Scientist: The target is the PUA domain of probable tRNA pseudouridine synthase B from Picrophilus torridus: YPKVIVKETALKNIAHGSDIYPAGIHAITGSPKKGDVVAVYTEKNELVATGTMMVNADEIYDLKVIDIDNVLI

The starting binder is a nanobody, numbered sequentially: DVQLVESGGGLVQPGGSLRLSCAASGFTSSIIIESWFRQAPGKEREFIGAIDLRDGSIYYADSEKGRFTISRDNSKNTLYLQMNSLRPEDTAVYYCAALVRDPGNPDIYIFYWGQGTLVTVSS

Backbone model:
């Protein structure tokens, strides 16, 4: 799956199943598009969740980026 | 790398105006979206608006209609936020951000943030 690398400050919200907004993102790999399943990682390369892209990776500015599907922590 | 430096913050009276600047340097040709956010004391960071540099489209948060205007000087790689009719609730640290497509790895997108500039609106 494409990877979404989140900031450490977003981990508490992700653990509770909160969706991911642009402020929580550090980087995205694999150029995922809307509807693609993505794997959510920490900056330490630890898998913490899976989710669905709500926007294309090149169109991230003001919307929910990832709808969290499964929390793994 | 991309570096973002905000400026233009300060103290302003209610009803006043300020223009914020965000100067970009480094691999600026790789920036695809630039955005303004703000964070008021005790609140979460809030989206203000963005420009898509590929086509020049400008987007605003629903809550910011009519008072704030985004513009850009492409020759200076500088993003602006014109803020009019300022109110005390606009007091916040204002941040710019850039979405960059990594030129070495075109499948990678990276978000860069500036350090912020403080705007205080007080009577």
């Amino acid at each position: 799956y494409p990877k979404v690398i989140v900031k450490e400050t977003a981990l508490k919200n992700i653990a509770h199943g909160s969706d991911i907004y642009p402020a929580g993102i550090h980087a995205i790999t694999g150029s995922p598009k809307k509807g693609d399943v993505v794997a959510v990682y920490t900056e330490k390369n630890e898998l913490v969740a899976t989710g669905t892209m709500m926007v294309n990776a090149d169109e991230i500015y003001d919307l929910k980026v990832i709808d969290i599907d499964n929390v793994l922590i | 790398d991309v570096q973002l430096v905000e400026s233009g913050g300060g103290l302003v009276q209610p009803g006043g105006s300020l223009r914020l600047s965000c100067a970009a340097s480094g691999f600026t040709s790789s920036i695809i979206i630039e955005s303004w956010f703000r964070q008021a004391p005790g609140k979460e960071r809030e989206f203000i608006g963005a420009i898509d540099l590929r086509d020049g489209s400008i987007y605003y948060a629903d809550s910011e209609k009519g008072r704030f205007t985004i513009s850009r000087d492409n020759s200076k790689n500088t993003l602006y936020l014109q803020m009019n009719s300022l109110r005390p609730e606009d007091t916040a640290v204002y941040y710019c951000a850039a979405l960059v497509r990594d030129p070495g790895n075109p499948d990678i997108y990276i978000f860069y943030w500036g350090q912020g500039t403080l705007v205080t609106v007080s009577s």

Where does it sit?

Colleague: Its CDR3 pairs with the target strand H26 to T29, while all three CDRs and the framework meet the target loop A57 to D62. All structures and outcomes here are computed, not measured.

Scientist: Binder A50 in CDR2 touches target Y61, and D107 in CDR3 hydrogen-bonds to target G30 and S31. How would A50L/D107Q change the interaction?

Colleague: It is predicted to weaken greatly. No reliable pose emerges, so the cause is unclear.

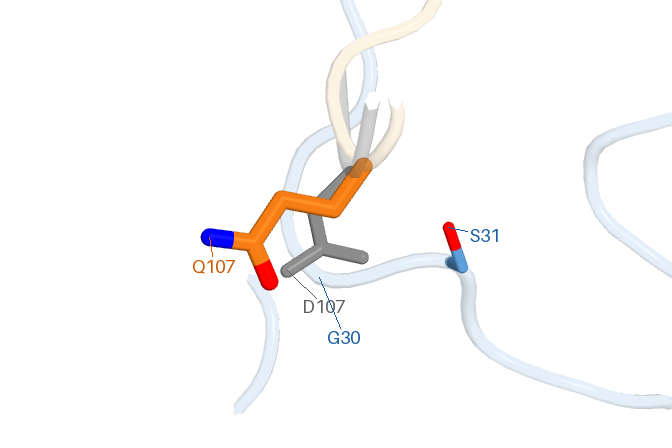
D107Q beside target G30 and S31, with the old side chain gray, the new orange and target residues blue. Throughout, dashed lines are the polar contacts of just the one model drawn; the text follows the consensus of the predictions, so the two can differ.

Scientist: In CDR3, L99 touches target D58, while Y109 pairs with target I28's backbone and rests against S31, A57 and D58. Is L99V/Y109T predicted to strengthen or weaken binding?

Colleague: Predicted to weaken it. The placement is uncertain, but two smaller side chains may cover the loop poorly.

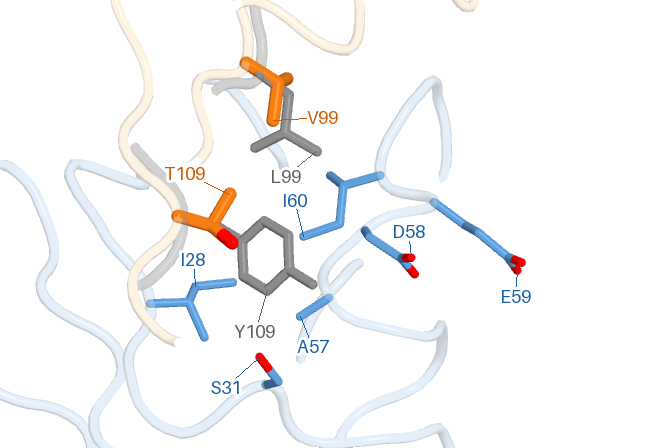
L99V/Y109T near target I28, A57 and D58.

Scientist: At those same positions, is binding preserved, improved or reduced following L99Y/Y109F?

Colleague: Greatly improved in the prediction, making this the best design so far. Y99 hydrogen-bonds to target A57's backbone and lies against A57 and I60. F109 keeps the old contacts, and framework W113 reaches target K7. Tyrosine's reach and hydroxyl at 99 probably help, though neither change is isolated.

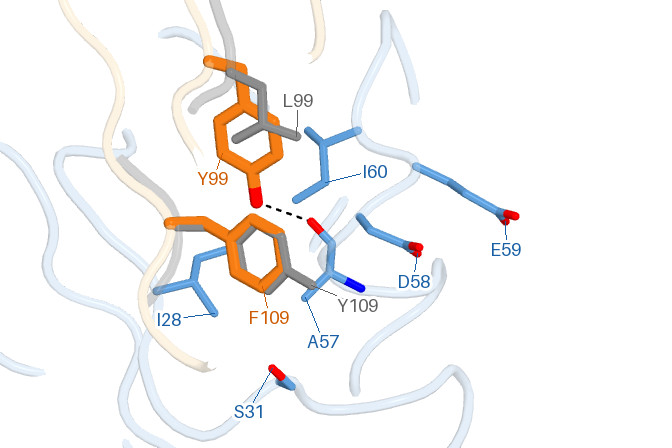
L99Y/Y109F near target A57, D58 and I60.

Scientist: Building on that, how would R101Y/F109V affect binding? CDR3's R101 only grazes target S31, which F109 also touches.

Colleague: It is expected to weaken sharply, with no dependable pose. Losing the ring at 109 may contribute.

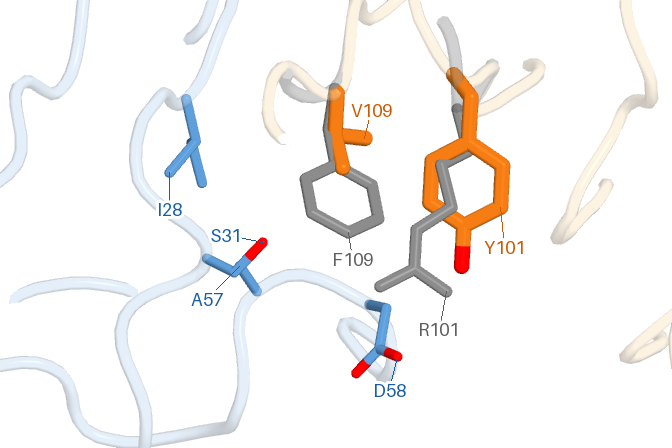
R101Y/F109V near target S31, A57 and D58.

Scientist: CDR2's S57 has no lasting contact, and CDR3's I108 touches target T29. Does S57K/I108T strengthen or weaken predicted binding?

Colleague: It strengthens it, and both changes carry forward. K57 makes no steady contact, T108 still touches T29, and binder D107 loses a hydrogen bond to target S31. These contacts don't explain the gain.

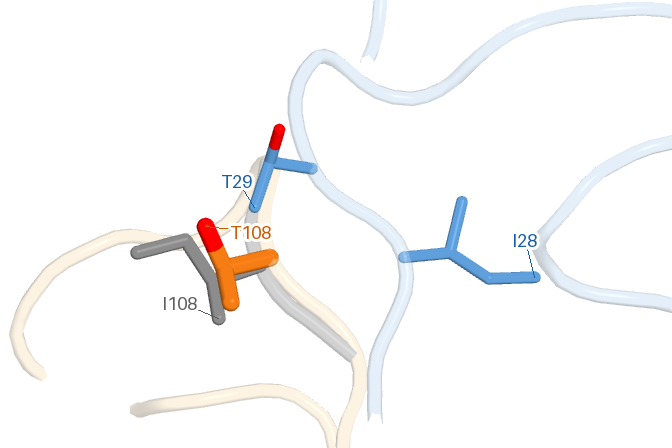
I108T beside target I28 and T29.

Scientist: CDR2's Y59 lies against target Y61, and binder R101 now forms a salt bridge with target D58. Is binding preserved, improved or reduced following Y59F/R101F?

Colleague: Predicted to be roughly preserved, so the variant isn't adopted. F59 still meets Y61, while F101 only brushes target S31. The hydroxyl and salt bridge seem dispensable here.

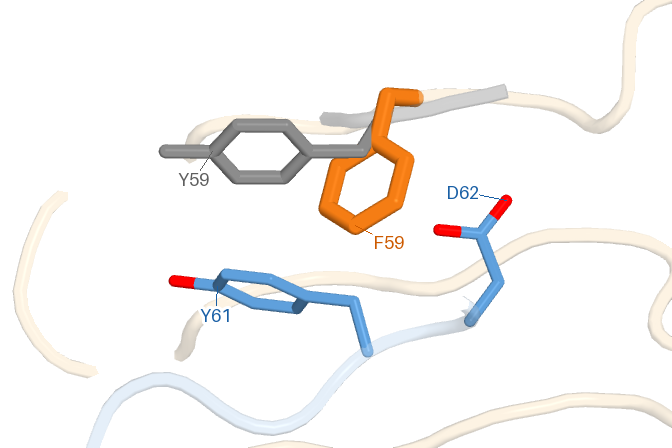
Y59F beside target Y61 and D62.

Scientist: How would Y59I/F109I change things, replacing the rings against target Y61 and against S31, A57 and D58?

Colleague: It would weaken modelled binding. I59 still touches Y61, but I109 misses S31, and binder Y99 loses its hold on A57. Branched side chains may fit these surfaces less well than flat rings.

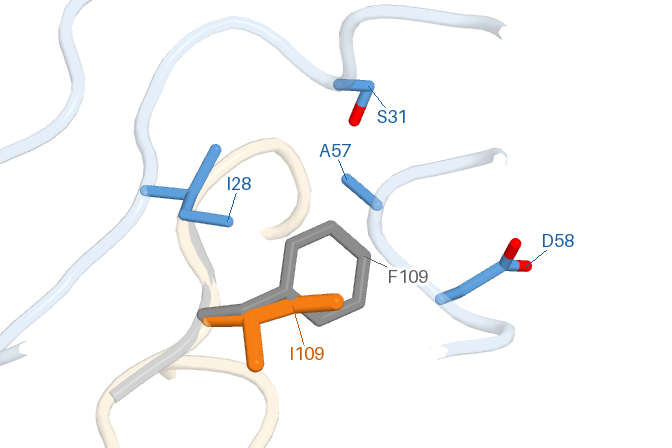
F109I near target I28, S31, A57 and D58.

Scientist: CDR2's R54 makes a salt bridge and hydrogen bond with target D58, and binder Y99 meets target A57 and I60. Does R54A/Y99V strengthen or weaken binding?

Colleague: It is predicted to weaken it greatly. A54 has no stable contact, and V99 scarcely reaches I60. Shortening both probably loosens the grip on the loop.

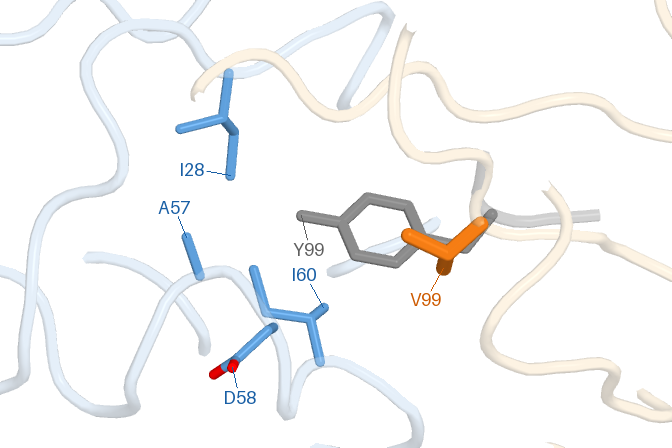
Y99V near target A57, D58 and I60.

Scientist: Returning to the rings on target Y61 and on S31, A57 and D58, is binding preserved, improved or reduced following Y59W/F109M?

Colleague: Much reduced, by prediction. W59 still touches Y61, but binder D52 loses it, and M109 retains only the backbone bond to target I28. A flexible chain seems a poor substitute for that ring.

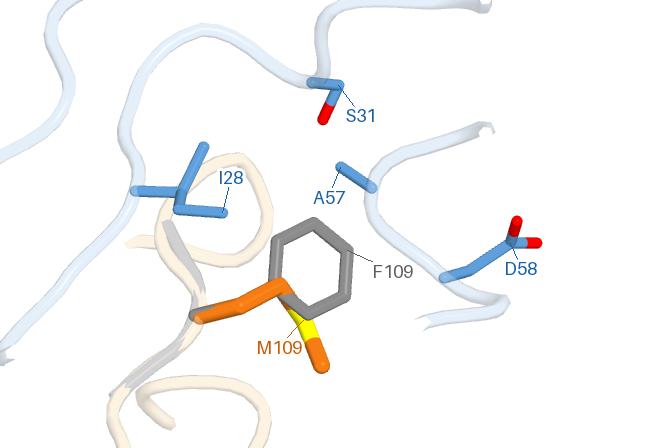
F109M near target I28, S31, A57 and D58.

Scientist: CDR2's D52 hydrogen-bonds to target Y61. CDR3's F111 touches target I25 and I60 and pairs with H26's backbone. How would D52L/F111W change the interaction?

Colleague: It is predicted to weaken substantially. L52 hardly reaches Y61, W111 trades target I60 for P22, and binder R54 loses its bonds to target D58. The larger ring may fit poorly.

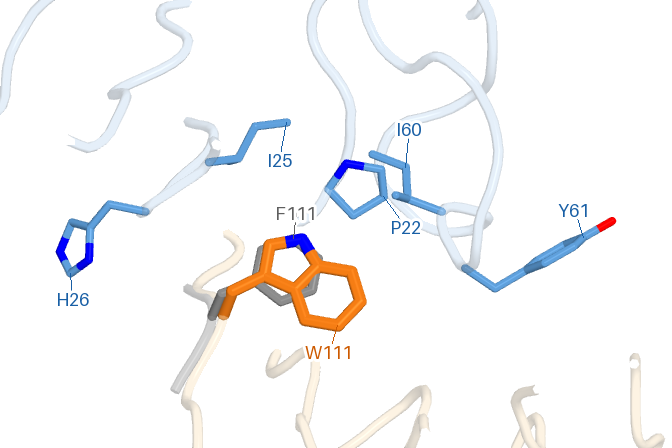
F111W near target P22, I25, H26 and I60.

Scientist: Starting from those same contacts, is D52I/F111Q predicted to strengthen or weaken binding?

Colleague: Predicted to strengthen it, and this becomes the best design so far. I52 rests against target Y61. Q111 keeps the H26 pairing and hydrogen-bonds to the backbone of target P22 and I25, which plausibly suits an amide better than a ring. Either change could be responsible. Binder R54 again loses its bonds to D58, so they appear inessential.

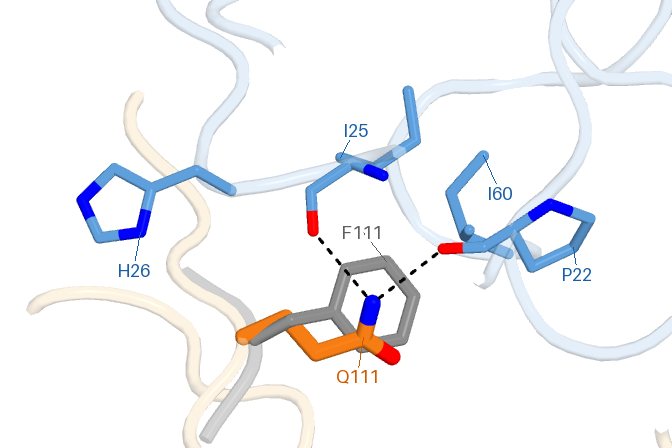
F111Q near target P22, I25, H26 and I60.

Scientist: CDR1's I33 touches target E59 and Y61, and binder Y59 also meets Y61. Is binding preserved, improved or reduced following I33P/Y59F?

Colleague: Predicted binding is greatly reduced, with no trustworthy pose. Since Y59F was tolerated earlier, proline is the likelier cause, perhaps by distorting the backbone.

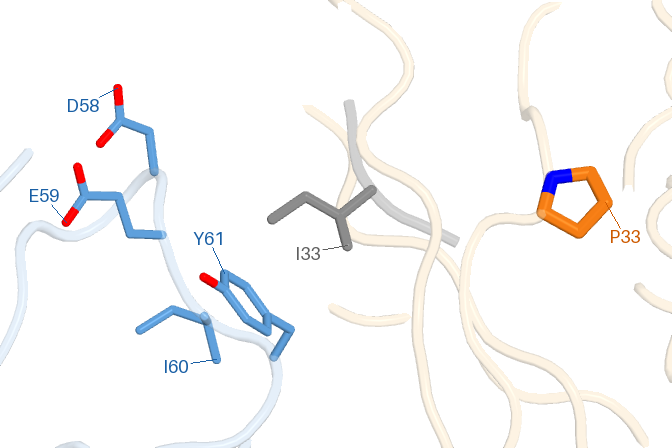
I33P, overlaid on the earlier design's pose, near target E59 and Y61.

Scientist: Binder T108 now skims target I28 and T29, while Q111 bonds to the target backbone. How would T108L/Q111Y change binding?

Colleague: It is expected to weaken greatly. L108 makes only glancing contacts. Y111 touches target P22, I25 and I60 and bonds to I60's backbone, but the amide's bonds to P22 and I25 are gone. The new contacts may not compensate.

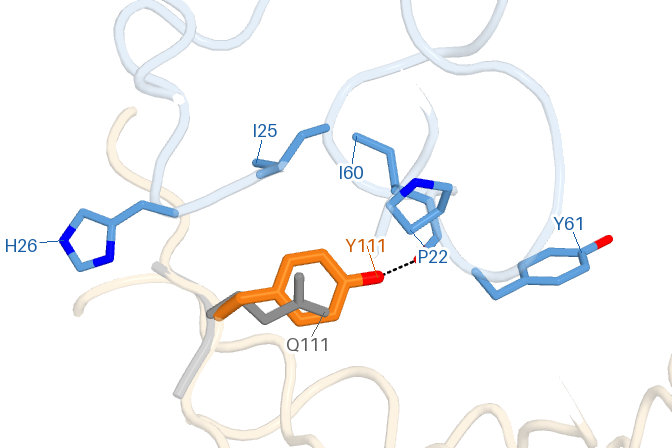
Q111Y near target P22, I25, H26 and I60.

Scientist: Binder A50 touches target Y61, and F109 still covers target S31, A57 and D58. Does A50P/F109Y strengthen or weaken binding?

Colleague: It is predicted to weaken it. Both positions keep their contacts, but binder Y59 loses Y61. Proline may be reshaping CDR2.

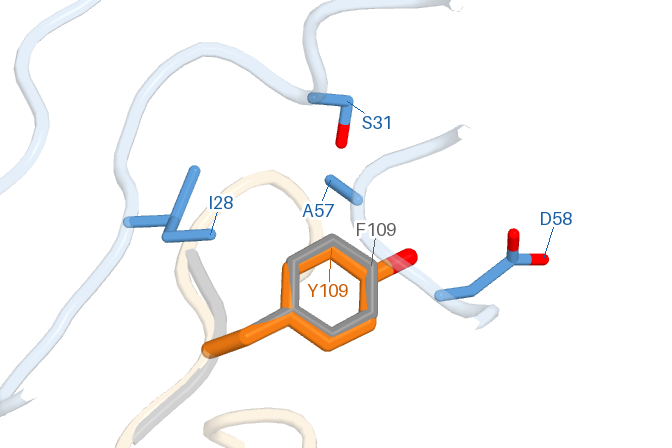
F109Y near target I28, S31, A57 and D58.

Scientist: With A50 on target Y61 and binder Y99 bonded to target A57, is binding preserved, improved or reduced following A50V/Y99F?

Colleague: Sharply reduced in the prediction. F99 loses A57 and D58, lying against target I25 and I60. V50 touches Y61, but binder F47 and I52 no longer do. The missing hydroxyl and crowding at 50 are both plausible causes.

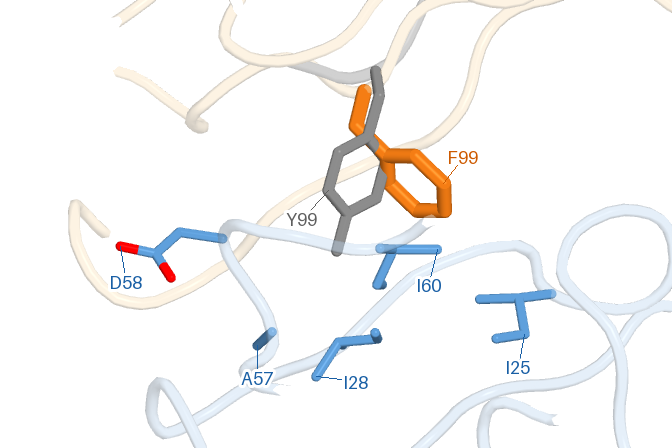
Y99F near target I25, A57, D58 and I60.

Scientist: Binder D107 pairs with the backbone of target G30 and S31, beside F109 on I28. How would D107N/F109Y change the interaction?

Colleague: Predicted binding likely wouldn't change, so the variant isn't kept. Both retain their contacts, and N107 adds hydrogen bonds to S31. Backbone pairing at 107 and a ring at 109 seem to matter more than charge or hydroxyl.

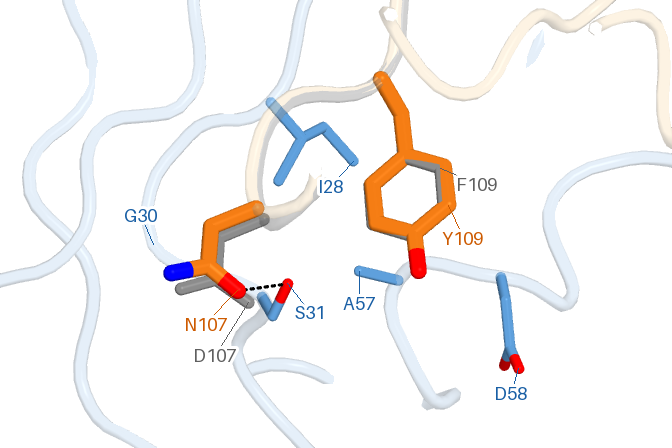
D107N/F109Y near target I28, G30, S31 and D58.

Scientist: Which design is best overall?

Colleague: The one carrying D52I/S57K/L99Y/I108T/Y109F/F111Q, with a confidently modelled interface and far better predicted binding than the start: DVQLVESGGGLVQPGGSLRLSCAASGFTSSIIIESWFRQAPGKEREFIGAIILRDGKIYYADSEKGRFTISRDNSKNTLYLQMNSLRPEDTAVYYCAAYVRDPGNPDTFIQYWGQGTLVTVSS

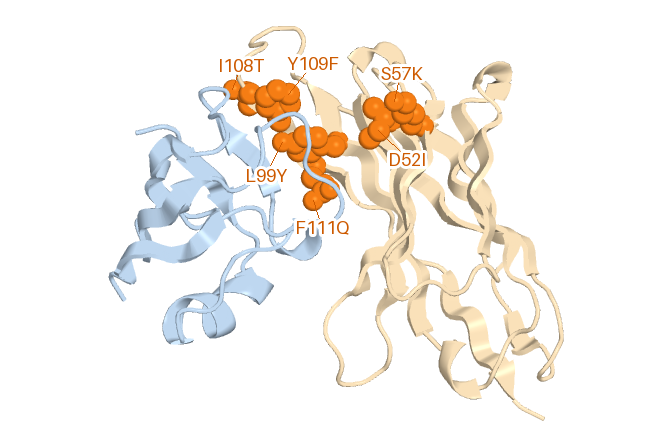
The final complex, with the target pale blue, the binder pale orange and changed side chains as orange spheres.

Scientist: What does this target want from a binder?

Colleague: The predictions favor a CDR3 whose backbone at 107, 109 and 111 pairs with target G30, S31, I28 and H26. On the binder, they favor tyrosine at 99 to reach target A57's backbone, phenylalanine or tyrosine at 109 to cover the loop, and glutamine at 111 for the backbone of target P22 and I25. Around target Y61, they favor packing from binder I33, F47, I52, a small A50 and tyrosine or phenylalanine at 59.

They disfavor proline at 33 or 50, larger residues at 50, valine or phenylalanine at 99, nonaromatic residues at 109, and tryptophan or tyrosine at 111. Because the changes come in pairs, each single-position preference remains an inference.